# Nanobody substitutions against a bacterial cyclophilin TM1367-like domain

A tyrosine on a target loop met much of the starting nanobody's CDR2, through both side-chain packing and hydrogen bonds. The target was a bacterial cyclophilin TM1367-like domain-containing protein, possibly just one domain of it.

Target sequence: MNEKRIVFYIGNKQINGTLNDSATAQKIYASLPLEGNVNLWGKEIYFYIGIKTSPEDEKDIVNQGDIAYWPEGPALCIFFGPTPISKKDEIRPYSKVGIIGRVDDNSIKELYNIKSGEKITMKPITGGGA

Starting nanobody: EVQLVESGGGLVQPGGSLRLSCTASGMTGSIRYMGWYRQAPGNQRELAATILASGIPWYADSVKGRFTISRDKNTVYLQMNSLKPEDTAVYYCHLNLLEEDGEETDYWGQGTQVTVSS

All structures and binding effects described here were computed, not measured. Numbering is sequential along each chain and follows no antibody scheme.

That tyrosine, Y94, contacted binder residues T50, L52, I56 and W58. CDR1 reached target N39, L40, W41 and S116, while CDR3 lay against target L40, K115 and S116. Each variant was made from, and compared with, the best design so far, called the working design.

## E104H

According to the structural model, E104H in CDR3 greatly decreased binding. The glutamate had packed on L40, in a target strand, whereas the histidine variant could not be placed reliably. A rigid ring may have fitted poorly where a flexible chain had lain.

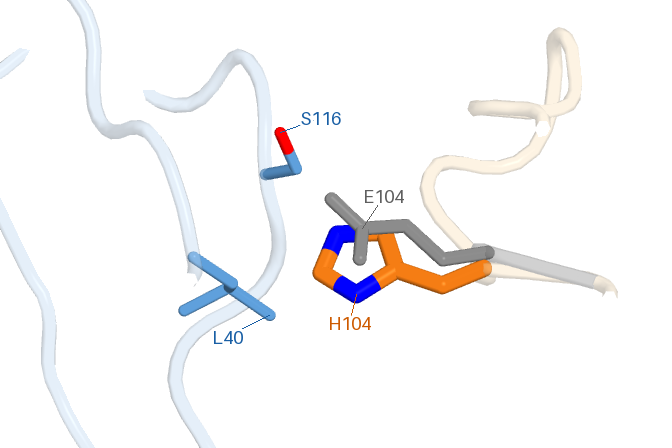
E104H laid onto the earlier pose, with the old side chain gray, the new one orange, and target L40 and S116 blue. Here and below, any dashes link polar atoms that lie close in one sampled model; only those that persist from model to model count as bonds in the text.

## P57F

The P57F variant, in CDR2, was predicted to lose much of its affinity. Proline had only grazed target Y94, yet phenylalanine left the binding arrangement uncertain. Proline restricts the backbone and may have helped position its neighbors.

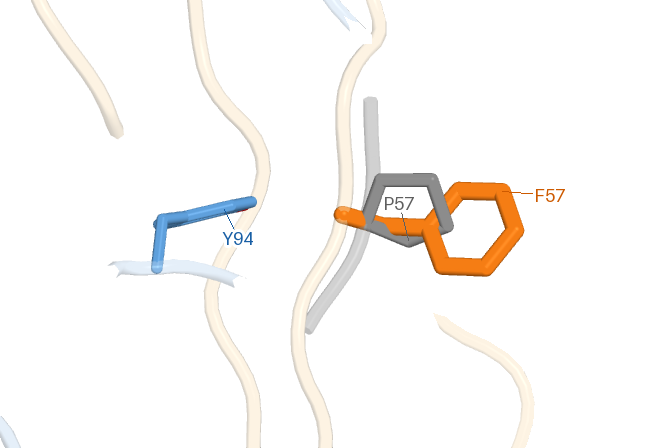
P57F laid onto the earlier pose, beside target Y94.

## E104Y

E104Y seemed, in the prediction, to hurt binding badly. No dependable complex emerged when tyrosine replaced the glutamate resting on target L40, again suggesting that a ring was hard to accommodate.

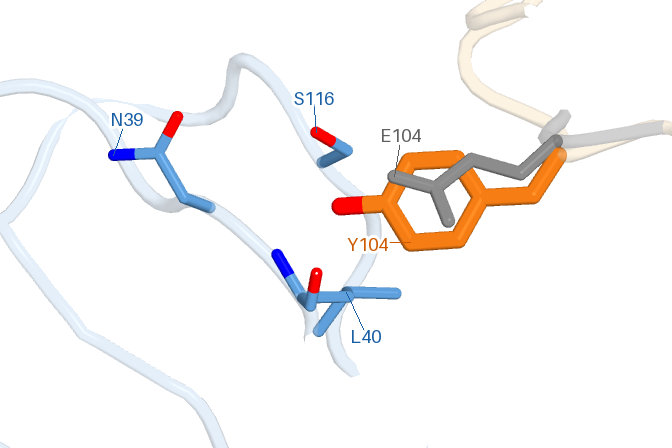
E104Y laid onto the earlier pose, with target N39, L40 and S116.

## S54R

What S54R did to modelled binding was leave it about the same. The CDR2 serine had brushed target Y48, and the longer arginine packed against it. The added contact brought no evident benefit, and serine stayed.

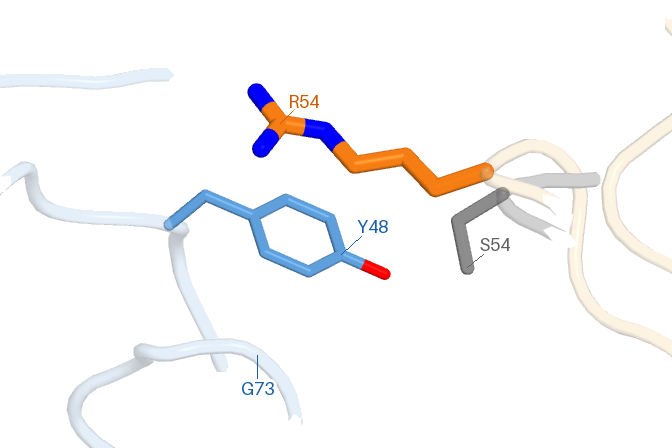
S54R with target Y48 and G73.

## L98S

In the model, L98S in CDR3 increased binding. Leucine had packed on target loop residue S116, which serine touched only lightly. A small polar group may have suited that polar neighbor better than a hydrocarbon did. L98S entered the working design.

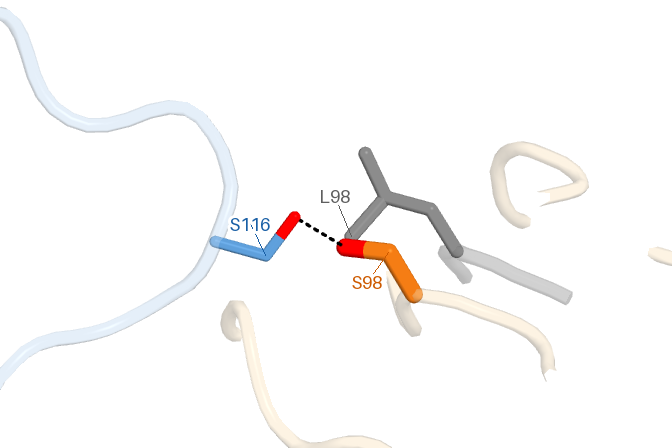
L98S beside target S116.

## I56H

The I56H variant was expected to lose affinity sharply. Like the CDR2 isoleucine, histidine packed on target W70 and E72 and made a backbone hydrogen bond to Y94. It added a hydrogen bond to the E72 backbone, but binder L52 lost its packing on W70. That hydrophobic contact may have been worth more than the new bond.

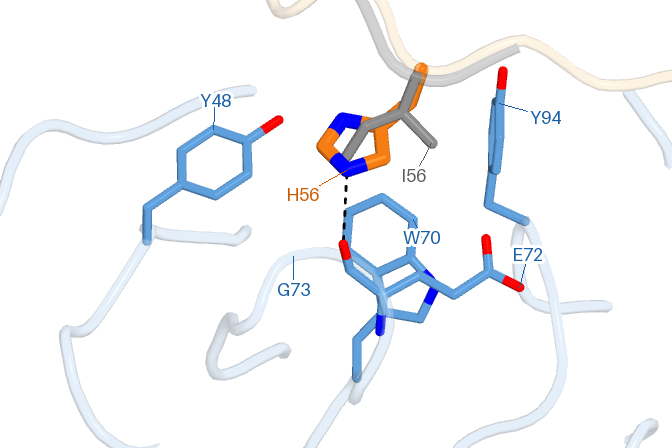
I56H among target Y48, W70, E72, G73 and Y94.

## L52T

L52T appeared to do severe harm to computed binding. The CDR2 leucine had rested against target W70 and Y94, and with threonine the nanobody had no convincing placement. A shorter, more polar side chain probably covered those aromatic rings poorly.

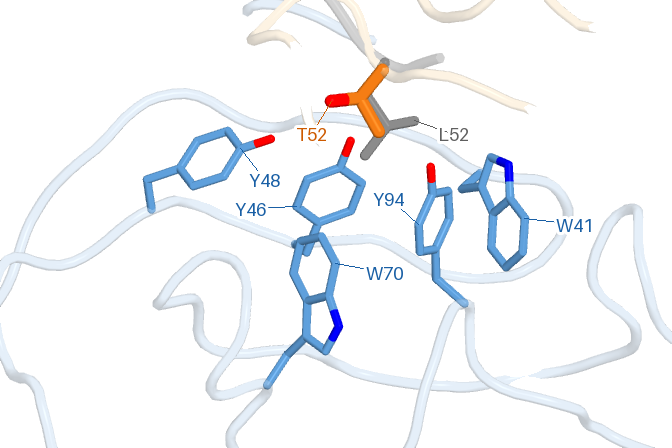
L52T with target W41, Y46, Y48, W70 and Y94.

## W58T

The predicted effect of W58T was to weaken binding greatly. In CDR2, tryptophan had packed on target I85 and Y94, with hydrogen bonds from its backbone to Y94 and to Y94's own backbone. The threonine variant yielded no reliable complex, plausibly because the broad indole surface was gone.

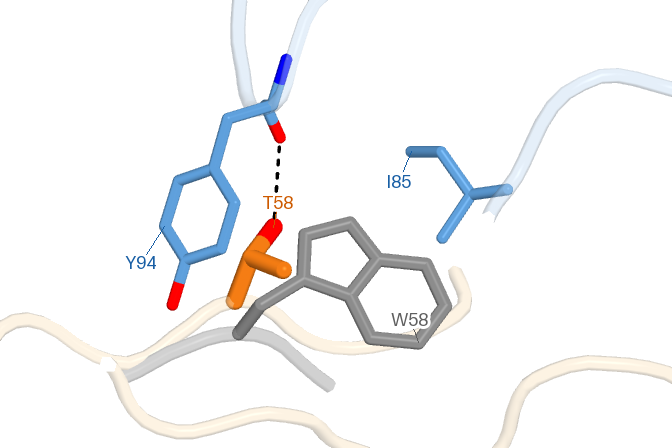
W58T with target I85 and Y94.

## R32W

According to the model, R32W in CDR1 greatly decreased binding. Arginine had formed hydrogen bonds in the starting complex, but in the working design it only skimmed target N39, L40 and S116. Tryptophan packed on N39 and S116 and hydrogen-bonded to the L40 backbone, gains that did not explain the loss.

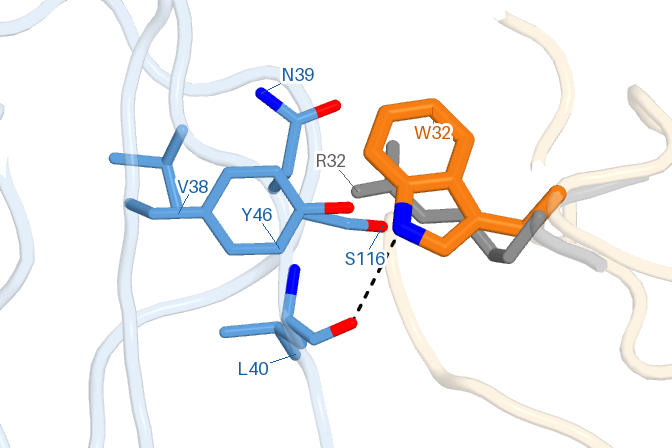
R32W with target V38, N39, L40, Y46 and S116.

## Y33N

The Y33N variant was predicted to have far lower affinity. The CDR1 tyrosine had packed on W41, in a target strand, which asparagine scarcely reached. A small amide probably could not replace the contact between two aromatic side chains.

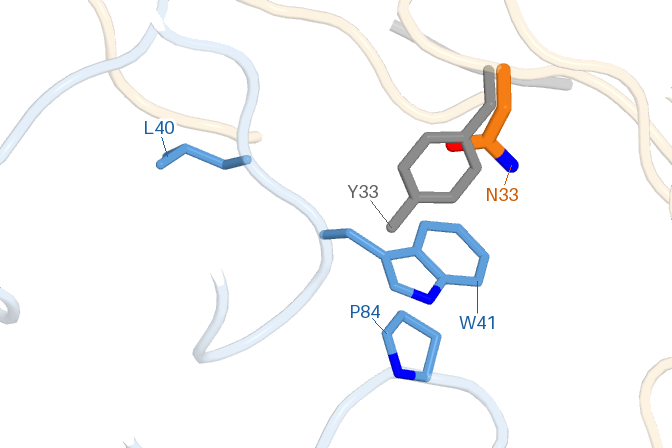
Y33N with target L40, W41 and P84.

## G102D

G102D seemed to hurt modelled binding severely. The CDR3 glycine had made only glancing contact with target K115 and S116, and aspartate left the pose unresolved despite the nearby positive lysine. The loop may have needed glycine's small size or backbone freedom.

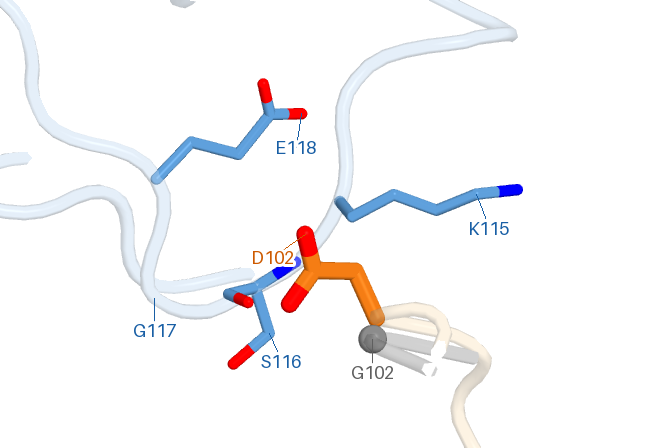
G102D laid onto the earlier pose, with target K115, S116, G117 and E118.

## I56V

What I56V did to predicted binding was weaken it greatly. Valine kept the packing on target W70 and E72 and the backbone hydrogen bond to Y94, and also packed on Y94. These contacts did not account for the drop, although together with I56H it suggested a need for isoleucine's particular shape.

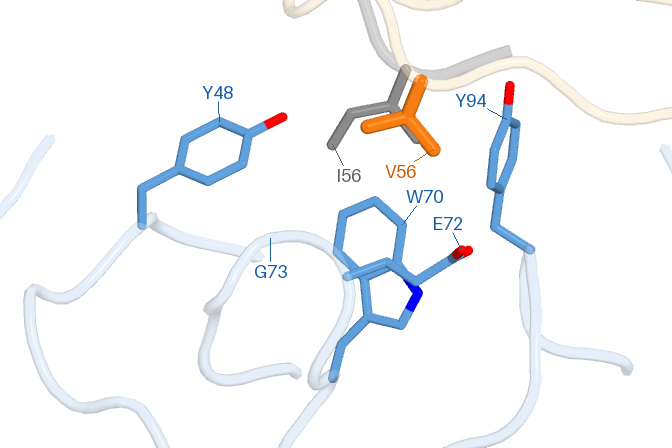
I56V among target Y48, W70, E72, G73 and Y94.

## R32Y

The model indicated that R32Y steeply decreased binding. Tyrosine packed on target N39 and S116, where arginine had been only loosely engaged. As with tryptophan, a bulky ring may have been a poor match for this largely polar patch.

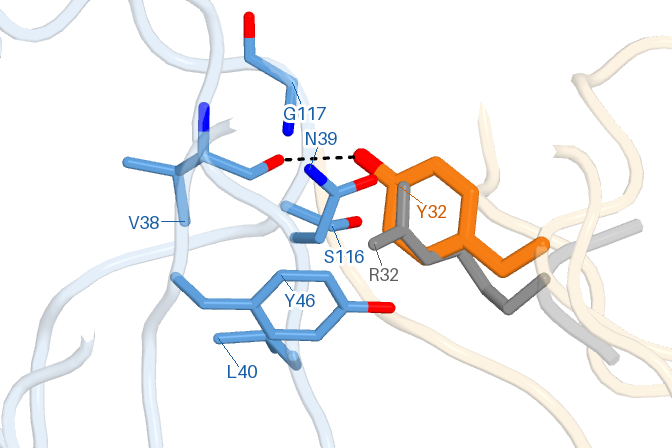
R32Y with target N39, L40, S116 and their neighbors.

## R32Q

The R32Q variant was predicted to gain affinity. Like arginine, glutamine only brushed target N39, L40 and S116, so the contacts offered no explanation. A smaller, neutral polar chain may have been easier to accommodate. R32Q joined L98S in the working design.

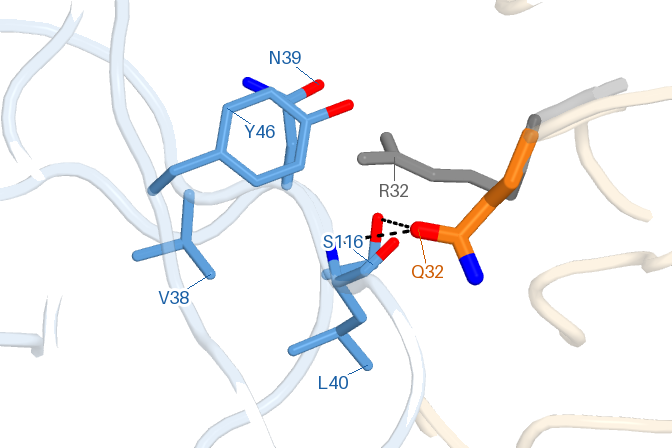
R32Q with target V38, N39, L40, Y46 and S116.

## P57V

P57V appeared to hurt computed binding. Valine kept proline's faint contact with target Y94 and added an equally faint one with E72. With so little changed at the interface, the cost may have come from losing proline's backbone restraint.

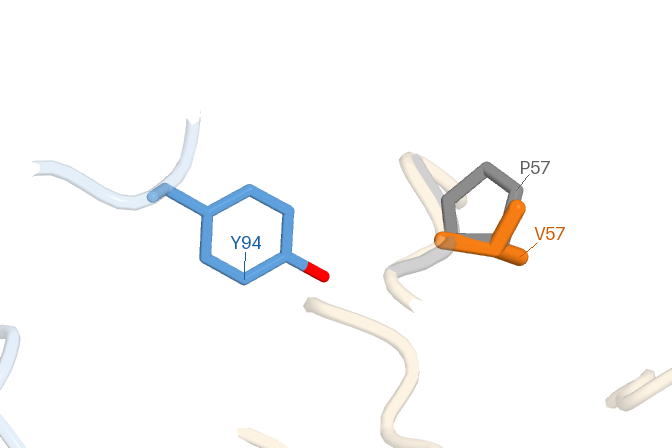
P57V beside target Y94.

## W58L

The modelled effect of W58L was much weaker binding. Tryptophan had packed on target I85 and Y94 and hydrogen-bonded with the latter, while leucine gave no trustworthy pose. Like threonine, it lacked the large flat ring, and hydrophobicity alone was apparently not enough.

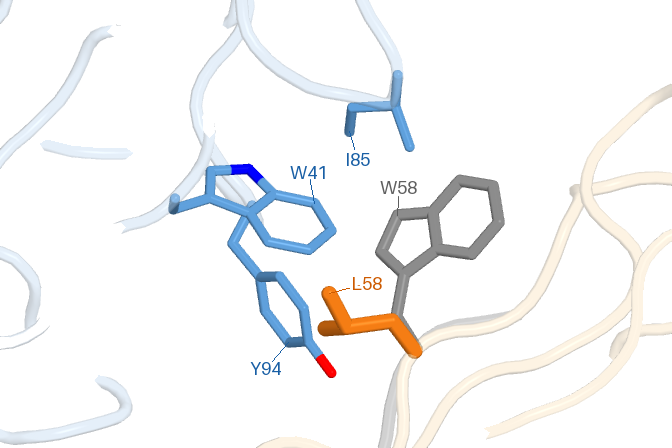
W58L with target W41, I85 and Y94.

## P57Y

According to the model, P57Y greatly decreased binding. Tyrosine, like proline, hardly met target Y94, but binder T50 lost its backbone hydrogen bond to that residue. This fitted the idea that proline supported the shape of CDR2.

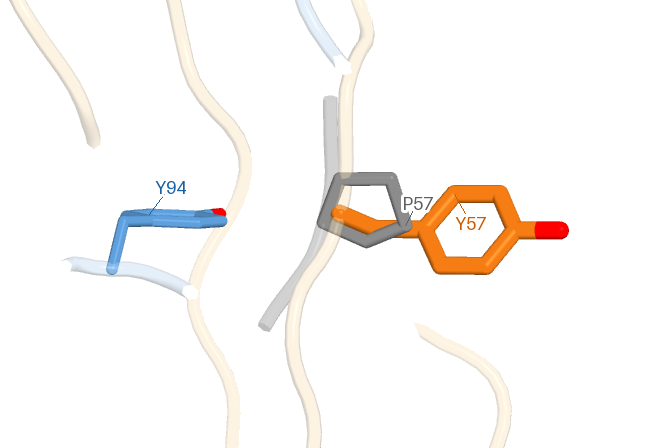
P57Y beside target Y94.

## E104V

The E104V variant was expected to gain affinity. Valine packed on target L40, as glutamate had. A compact nonpolar group plausibly suited the leucine, avoiding both glutamate's charge and the rings of histidine and tyrosine. The substitution was kept.

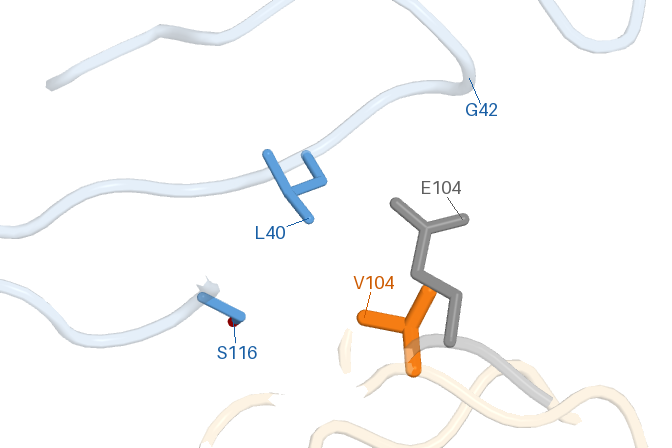
E104V with target L40, G42 and S116.

## R32Q, L98S and E104V together

The best design overall carried these three substitutions and was predicted to bind far better than the start, with a confidently modelled interface.

Final nanobody: EVQLVESGGGLVQPGGSLRLSCTASGMTGSIQYMGWYRQAPGNQRELAATILASGIPWYADSVKGRFTISRDKNTVYLQMNSLKPEDTAVYYCHLNLSEEDGEVTDYWGQGTQVTVSS

In this complex, binder Q32 hydrogen-bonded to target S116 and the L40 backbone, and binder S98 also bonded to S116. Neither had shown those bonds when first introduced. Binder S54 hydrogen-bonded to target Y48, and binder G102 made a backbone-to-backbone hydrogen bond with S116.

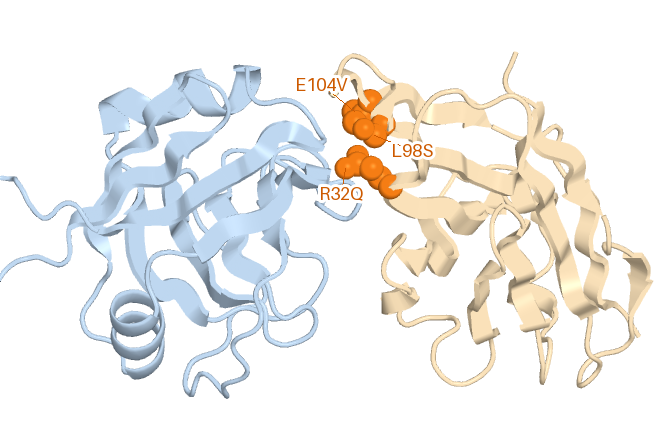
The final complex, with the target pale blue, the binder pale orange and the side chains that differ from the start as orange spheres.

## What this target wants from a binder

The predictions favored a closely fitted hydrophobic core, with binder L52, I56 and W58 covering target W70, I85 and Y94, and binder Y33 on target W41. Every replacement tried at those positions cost heavily, even valine for isoleucine. Binder P57 and G102 were also best retained, probably for loop shape. Binder T50 and the salt bridge from binder E103 to target K115 remained in the interface but were never tested.

Around target N39, L40 and S116, the predictions favored smaller, uncharged side chains matched to their partners: polar glutamine at binder position 32, serine at 98 and nonpolar valine at 104. They disfavored aromatic rings at 32, 57 and 104, and added contact alone was no guide to better predicted binding.